Tuning a minibinder against a WG repeat protein from Paenibacillus

The target was a WG repeat-containing protein from the bacterium Paenibacillus, and the sequence used here may represent just one domain of it.

Target sequence: SMAQPFSEGLAFVERNGVTFYINKKGTKVIQGFKAGGLFKGGLAPAGQGQRYGYINTSGRFVIKSKFYWADDFNGELAVISLLVPNSREEIRGYVNRSGAIVWPPASELPNGVTKLQ

The site was made mostly of loops, with a few residues contributed by strands. On the target, it ran from Val18 and Lys28 through the stretches from Gln31 to Lys34 and from Gln48 to Arg51, and took in Arg60, Ser65, Asn111 and Gly112. That surface mixed positive charges, polar side chains and glycines with exposed backbone. The binder was a helical protein of 93 residues that faced the site mainly with its second and third helices.

Starting binder: MKDLKKISKIIKKLLKEVKKAKIDKKLLKEFEKKLEKYEDKLDEVKHDEFKEAGDKDDDEAMKILPEIEENAYNMAYEIEDILTQKKEELKKQ

Computed backbone of the complex, before any changes:
């Protein structure tokens, strides 16, 4: 079993091979993610398939799962990475809370990443 | 679990179509529209089925659902990658 610290009233835990977020009463609040991080400003990184995005406290993606990796937010920005298609090359950058990649510049991003919605 | 398997099959069929097709600009837009529609449905079905299984402490469903969901999303990501590459190729013409 596993349990991350509580952050903003929710904690990512694993029990008997099943993962979920619980509230401070131990009630399951968010389910269906094999990987999840700390809620910061109402958003947490979460894995879906082989990609990561950011979910709200209702378990809905606010920033769609487009990243190879995604860290917890630290203020207004979070560190993310992108995988170059058909390559093992990883490009690191920063995403803001609306899901826009603030750095690196759009001209340096792999194909497909510049279409943020 | 039935709805998740159903949408997974639909996405698998689309992936096969995308891999076989000679994709021009018109067909590309048709595939992008289908993918968006199916991803929206997949998101909805995933959320509903995981919540239901988790709320009922349905251990059997909670063991099976993750594999189906993961396969479905990875197929959708593969479709997206193919279409993005084709879009870039078509821009060069």
């Amino acid at each position: 079993s596993m349990a991350q610290p509580f952050s903003e009233g929710l904690a990512f835990v694993e029990r008997n091979g099943v993962t979920f977020y619980i509230n401070k009463k131990g009630t399951k609040v968010i389910q269906g993610f094999k990987a999840g991080g700390l809620f910061k400003g109402g958003l947490a990184p979460a894995g879906q398939g082989q990609r990561y995005g950011y979910i709200n406290t209702s378990g809905r993606f606010v920033i769609k799962s487009k990243f190879y990796w995604a860290d917890d937010f630290n203020g207004e920005l979070a560190v993310i990475s992108l995988l170059v298609p058909n390559s093992r090359e990883e490009i690191r950058g920063y995403v803001n809370r609306s899901g826009a990649i603030v750095w690196p510049p759009a001209s340096e991003l792999p194909n497909g990443v510049t279409k943020l919605q | 679990m039935k709805d998740l398997k159903k949408i997974s099959k639909i996405i698998k069929k689309l992936l096969k179509e995308v891999k076989k097709a000679k994709i021009d600009k018109k067909l590309l837009k048709e595939f992008e529209k289908k993918l968006e529609k199916y991803e929206d449905k997949l998101d909805e079905v995933k959320h509903d089925e995981f919540k239901e299984a988790g709320d009922k402490d349905d251990d059997e469903a909670m063991k099976i659902l993750p594999e189906i969901e993961e396969n479905a999303y990875n197929m959708a990501y593969e479709i997206e990658d193919i279409l993005t590459q084709k879009k870039e190729e078509l821009k060069k013409q």

All the structures and binding outcomes described here were computed, not measured. Each variant carried a single swap and was compared with the incumbent, the best design up to that point, which at first was the starting binder.

1. Changing glycine 54 to lysine appeared to leave the predicted affinity far lower. Gly54, in the binder's second helix, had only grazed the target's Lys28 and Gln31, and the variant could not be placed on the target with any confidence. Lysine put a long, positive side chain where there had been none, so crowding or repulsion from Lys28 may have been responsible. The swap was dropped.

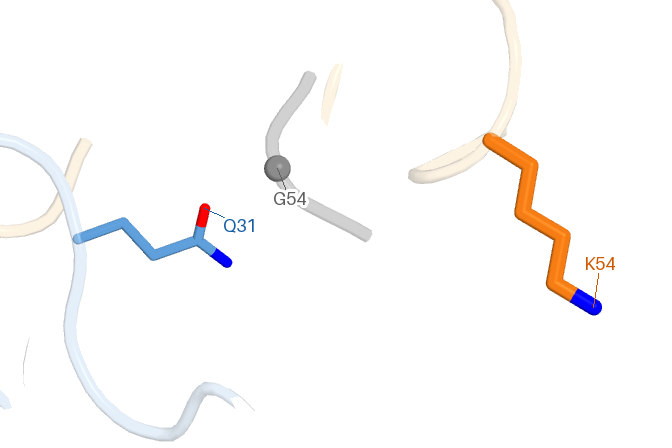
Glycine 54 to lysine near the target's Gln31, with the variant laid onto the earlier design's pose, the old residue in gray, the new side chain in orange and the target in blue. Throughout, dashed lines are the polar contacts of just the one model drawn; a bond that most other predictions lack is treated as absent in the text.

2. With phenylalanine 50 changed to histidine, the prediction was for much looser binding. Phe50, also in the second helix, had rested against the target's Gly32, whereas the histidine variant had no dependable binding pose. Glycine leaves the backbone open for a flat, nonpolar ring to lie against, and the smaller, more polar histidine probably covered that patch less well. Phe50 stayed.

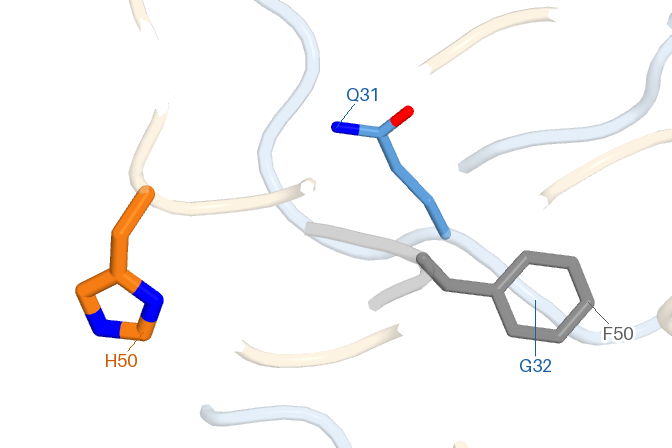
Phenylalanine 50 to histidine beside the target's Gln31 and Gly32, with the variant laid onto the earlier pose.

3. Once lysine 46 was changed to tyrosine, the binder was expected to grip the target far more loosely than the incumbent did. From the second helix, Lys46 had lain along the target's Gly32 and Phe33 and hydrogen-bonded to both the Gly32 backbone and Gln48. No trustworthy pose emerged with tyrosine. A slender, flexible lysine can offer hydrogen bonds in several directions from its tip, which a rigid ring with one hydroxyl presumably could not match. The lysine was kept.

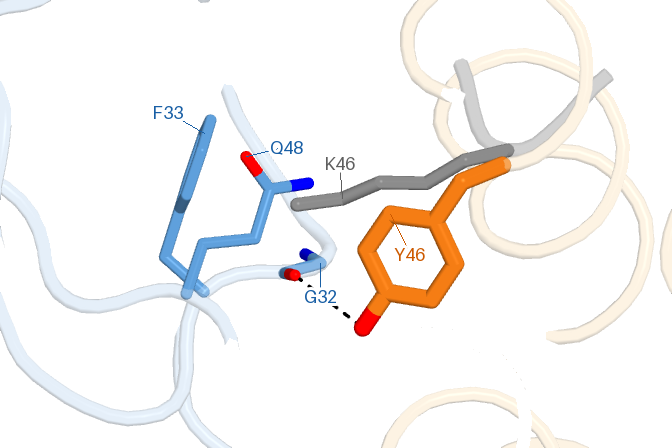
Lysine 46 to tyrosine, shown with the target's Gly32, Phe33 and Gln48.

4. Swapping histidine 47 to phenylalanine made for a much weaker predicted binder. His47, the next residue along the helix, had leaned on the target's Arg60 and formed a hydrogen bond with it. The variant's position on the target was uncertain. Phenylalanine kept a flat ring but had no nitrogen to accept a hydrogen bond from arginine, which suggested that a ring alone was not enough. It was not adopted.

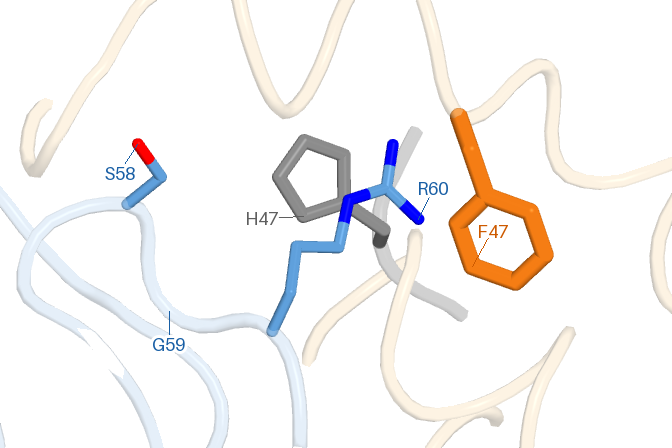
Histidine 47 to phenylalanine near the target's Ser58, Gly59 and Arg60, overlaid on the earlier pose.

5. It seemed that changing histidine 47 to valine left the computed affinity far lower. Here too, the contact with the target's Arg60 gave way to a complex that could not be modelled reliably. Valine is short, nonpolar and not especially comfortable in a helix, and it probably offered the arginine neither a polar partner nor a broad face. The incumbent stood.

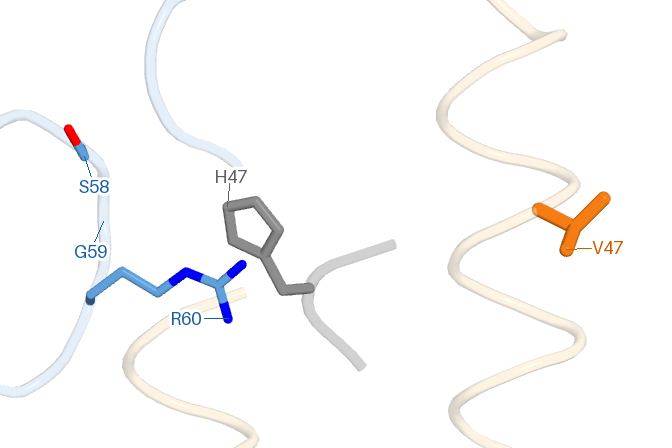
Histidine 47 to valine near the target's Ser58, Gly59 and Arg60, overlaid on the earlier pose.

6. Introducing methionine 62 to tryptophan gave much looser predicted binding. Met62, early in the binder's third helix, had made a nonpolar contact with the target's Val18, and the variant found no convincing way to sit on the site. Both side chains are hydrophobic, so shape was the likelier problem: methionine can bend to fit around a valine, while tryptophan's double ring is bulky and rigid. Met62 was retained.

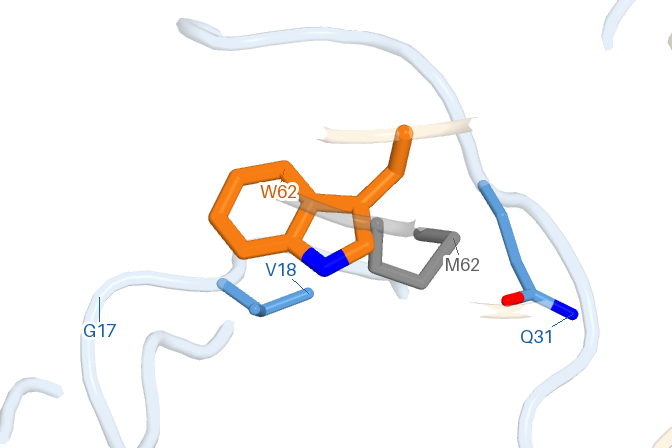
Methionine 62 to tryptophan beside the target's Gly17, Val18 and Gln31, with the variant laid onto the earlier pose.

7. After glutamate 88 was changed to tyrosine, the modelled grip was about as tight as the incumbent's. Glu88, near the far end of the third helix, had touched the target's Asn111. Tyrosine kept that contact and added a hydrogen bond to the same residue. Elsewhere, the binder's Tyr73 lost its hydrogen bond to the target's Gln48, and the binder's Lys87 came close to a like charge, the target's Lys115. The changes may have cancelled, or this edge of the interface may have mattered little. The swap was not carried forward.

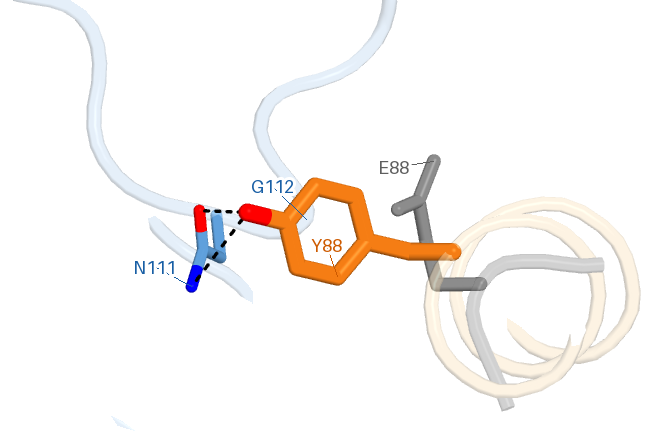
Glutamate 88 to tyrosine, shown with the target's Asn111 and Gly112.

8. Changing aspartate 55 to glutamate left the design a far weaker binder in the prediction. Asp55, in the second helix, had made only glancing contact with the target's Gln31, yet the variant had no reliable pose. The swap preserved the charge and added just one methylene group, and the contacts did not explain so large an effect. Asp55 remained.

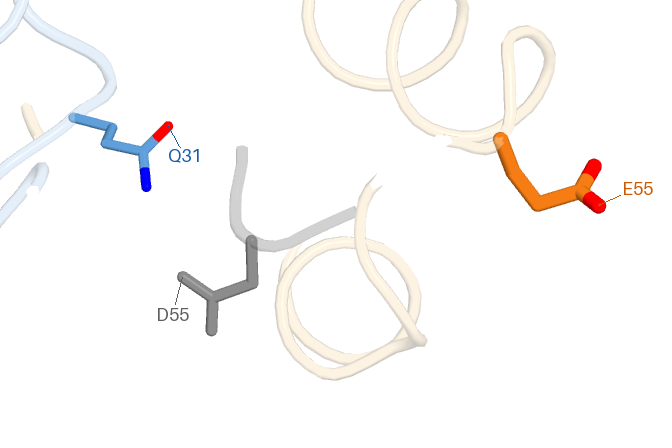
Aspartate 55 to glutamate near the target's Gln31, overlaid on the earlier pose.

9. The swap of lysine 46 to arginine appeared to lower the predicted affinity. Arginine preserved the hydrogen bond to the target's Gly32 backbone and the contact with Phe33, but it no longer nestled against Gly32 or bonded to Gln48. Farther away, the binder's Glu39 gained a salt bridge to the target's Lys66 and the binder's Tyr77 bonded to the target's Ser65 backbone, while the binder's Glu80 lost its salt bridge to the target's Arg51. The penalty was milder than with tyrosine, suggesting that a flexible, positive side chain did part of the job but that lysine's compact tip fitted best. Lysine stayed.

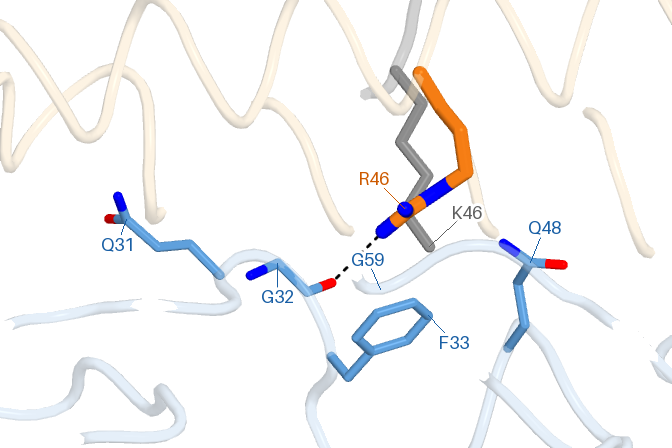
Lysine 46 to arginine among the target's Gln31, Gly32, Phe33, Gln48 and Gly59.

10. When glutamate 70 was changed to phenylalanine, the computed binding was much looser. Glu70, in the third helix, had formed a salt bridge with the target's Lys34, and without it the variant could not be positioned confidently. The likely cost was twofold, since Lys34 lost its countercharge and a bulky, nonpolar ring arrived in polar surroundings. The swap was discarded.

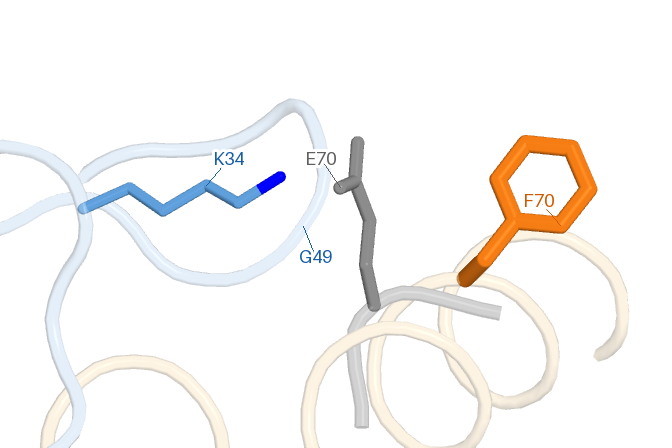
Glutamate 70 to phenylalanine beside the target's Lys34 and Gly49, with the variant laid onto the earlier pose.

11. Once histidine 47 was changed to tryptophan, the binder was predicted to hold the target far more loosely than the incumbent did. No credible pose replaced the one in which His47 met the target's Arg60. Tryptophan has a ring nitrogen, but it donates hydrogen bonds, and arginine needs an acceptor. Together with phenylalanine and valine, this pointed to a preference for histidine's compact, polar ring, which was kept.

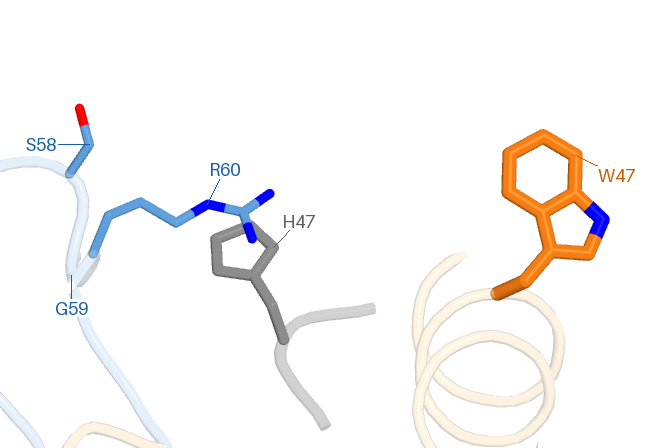
Histidine 47 to tryptophan near the target's Ser58, Gly59 and Arg60, overlaid on the earlier pose.

12. Swapping glutamate 69 to serine made the design a stronger predicted binder. Glu69, in the third helix, had only skimmed the target's Gly32, Gln48 and Gly49, and serine made no lasting contact at all. The neighbouring Glu70, however, gained a hydrogen bond to the target's Gly49 backbone. Removing a long, charged side chain that had no real partner may have let the helix settle more comfortably. This variant became the incumbent.

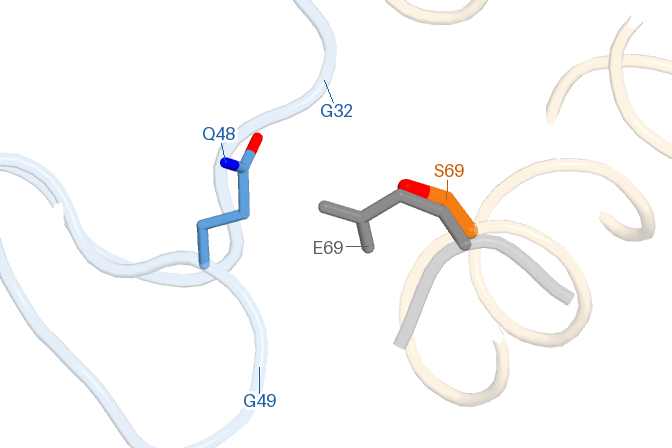
Glutamate 69 to serine, shown with the target's Gly32, Gln48 and Gly49.

13. Changing glutamate 39 to tyrosine seemed to leave the predicted affinity about where it was. Glu39, in the second helix, had been just within reach of the target's Lys66, and tyrosine instead formed a hydrogen bond with the target's Ser65. The bond from the binder's His47 to the target's Arg60, which had lapsed in the new incumbent, reappeared, but the binder's Asp57 lost its salt bridge to the target's Lys28. These gains and losses apparently balanced, and the Ser69 design remained the incumbent.

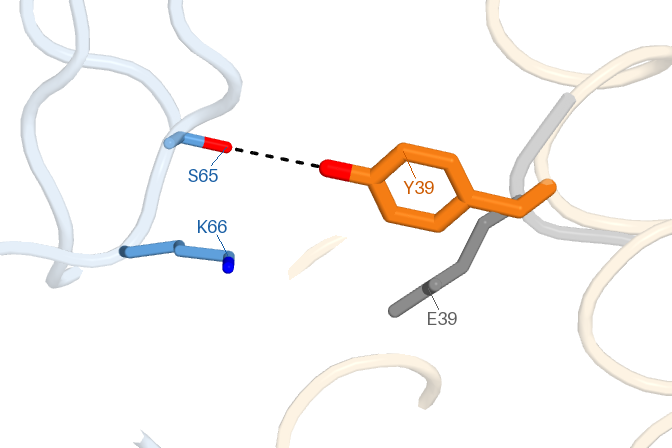
Glutamate 39 to tyrosine, shown with the target's Ser65 and Lys66.

14. Introducing tyrosine 73 to leucine led to far looser modelled binding. Tyr73, midway along the third helix, had lain against the target's Gln48 and hydrogen-bonded to it, and leucine kept only the contact. The binder's Lys46, Asp57 and Glu70 also lost interactions with the target's Gly32, Lys28 and Lys34, respectively. New contacts from the binder's His47, Tyr77 and Gln85 did not make up for this. Because the Gln48 hydrogen bond had vanished without a clear penalty in variant 7, the broad aromatic ring may have been the more important loss. Tyr73 was kept.

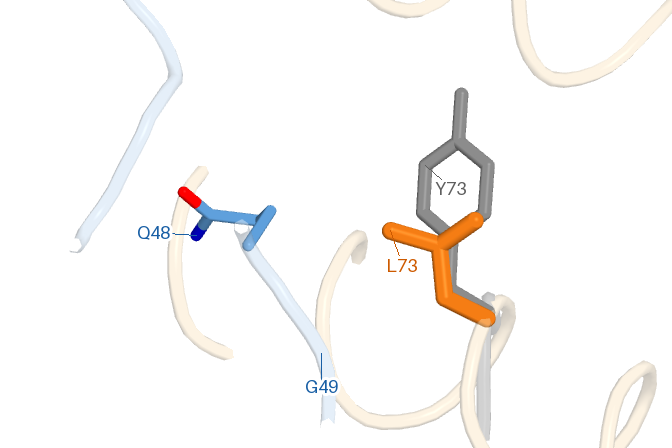
Tyrosine 73 to leucine beside the target's Gln48 and Gly49.

15. With glutamate 32 changed to lysine, the binder was expected to grip about as tightly as the incumbent. Both side chains, at this position in the second helix, merely brushed the target's Lys115. Reversing a charge next to a lysine could have been costly, but the two were probably too loosely associated for it to matter. The incumbent was unchanged.

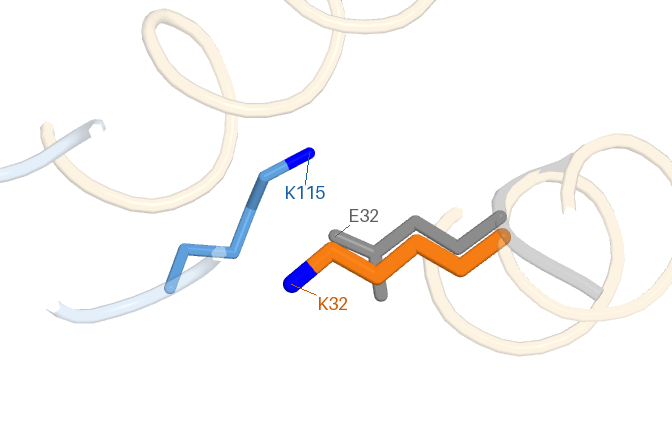
Glutamate 32 to lysine near the target's Lys115.

16. Changing glutamate 80 to proline produced a much weaker predicted binder. From the third helix, Glu80 had formed salt bridges with the target's Arg51 and Lys66, whereas proline made no consistent contact. The pose shifted, and the binder's Asp57, Glu70 and Asn74 lost interactions with the target's Lys28, Lys34 and Gln50 backbone, respectively. Proline both removed the charge and probably disturbed the helix, and this variant could not separate the two effects. It was set aside.

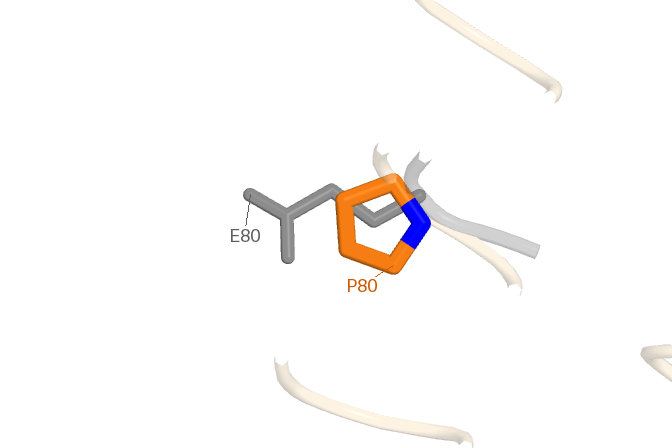
Glutamate 80 to proline, with the old binder laid onto the new pose and no target residue close enough to be drawn.

17. It appeared that changing glutamate 32 to methionine left the computed affinity essentially unchanged. The faint contact with the target's Lys115 disappeared, and nothing steady took its place. With negative, positive and nonpolar side chains all faring alike, this binder position seemed to lie outside the working interface. Glu32 stayed.

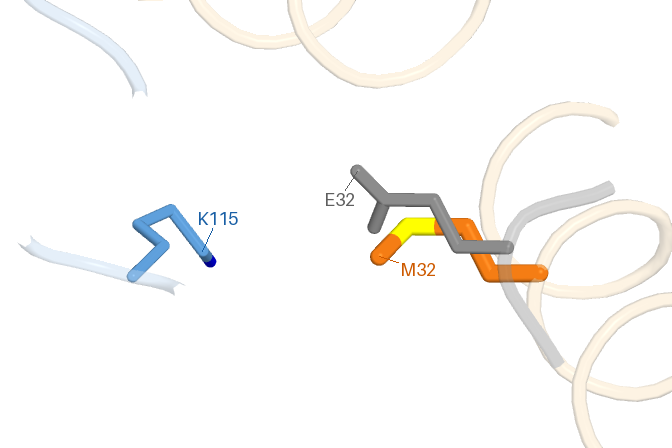
Glutamate 32 to methionine near the target's Lys115.

18. When proline 66 was changed to aspartate, the predicted binding was tighter. The binder's Pro66, in the third helix, had made no regular contact with the target, but aspartate pressed against the target's Lys34 and formed a salt bridge with it, taking over that role from the binder's Glu70. Nearby, the binder's Asp59 met the target's Val18, and the binder's Lys63 hydrogen-bonded to the target's Asn16 backbone. The bond from His47 to the target's Arg60 also returned. Since the salt bridge had only changed hands, some of the benefit may have come from freeing the helix of a proline and seating its first turns better. The swap was kept.

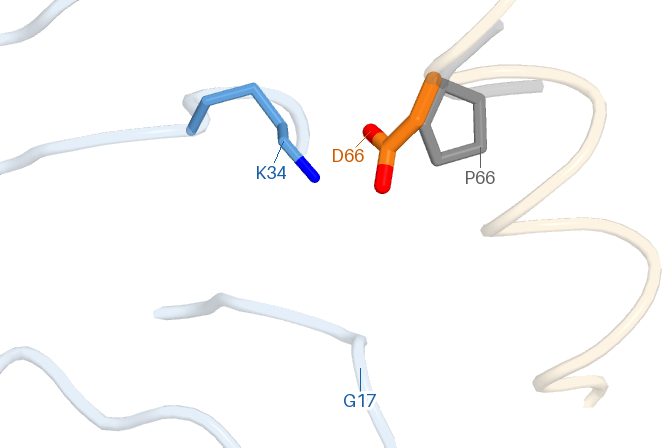
Proline 66 to aspartate, shown with the target's Gly17 and Lys34.

The best design overall carried two swaps, glutamate 69 to serine and proline 66 to aspartate. It was predicted to bind far better than the starting binder, and its interface was modelled with confidence.

Final binder: MKDLKKISKIIKKLLKEVKKAKIDKKLLKEFEKKLEKYEDKLDEVKHDEFKEAGDKDDDEAMKILDEISENAYNMAYEIEDILTQKKEELKKQ

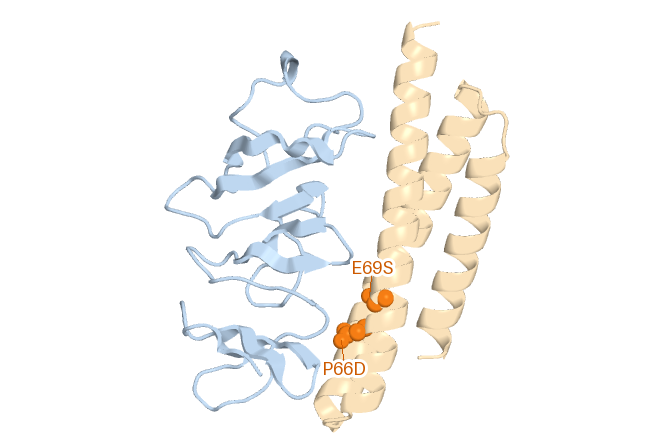
The whole final complex, with the target in pale blue, the binder in pale orange and the side chains that differ from the start as orange spheres.

Taken together, the predictions favored a close fit around the target's Gly32 and Gln48, supplied by a slender lysine at binder position 46, a nonpolar ring at 50 and a tyrosine at 73. They also favored histidine at 47 against the target's Arg60 and a flexible, nonpolar methionine at 62 against the target's Val18. The binder's Asn74 and Tyr77 hydrogen-bonded to the target's backbone at Gln50 and Gln48, although neither was varied.

Around that core, the favored design met the target's positive charges with acids: Asp66 at Lys34, Glu80 and Asp81 at Arg51, and Asp57 at Lys28, with Glu70 reaching the Gly49 backbone. The roles of Asp57 and Asp81 were not tested by swaps. A small serine did better than glutamate at binder position 69, while the swaps tried at 32, 39 and 88 made little difference.

The predictions argued against bulkier replacements at binder positions 46, 47, 54, 55 and 62, against nonpolar side chains at 47 and 70, against smaller ones at 50 and 73, and against proline at either 66 or 80 in the third helix.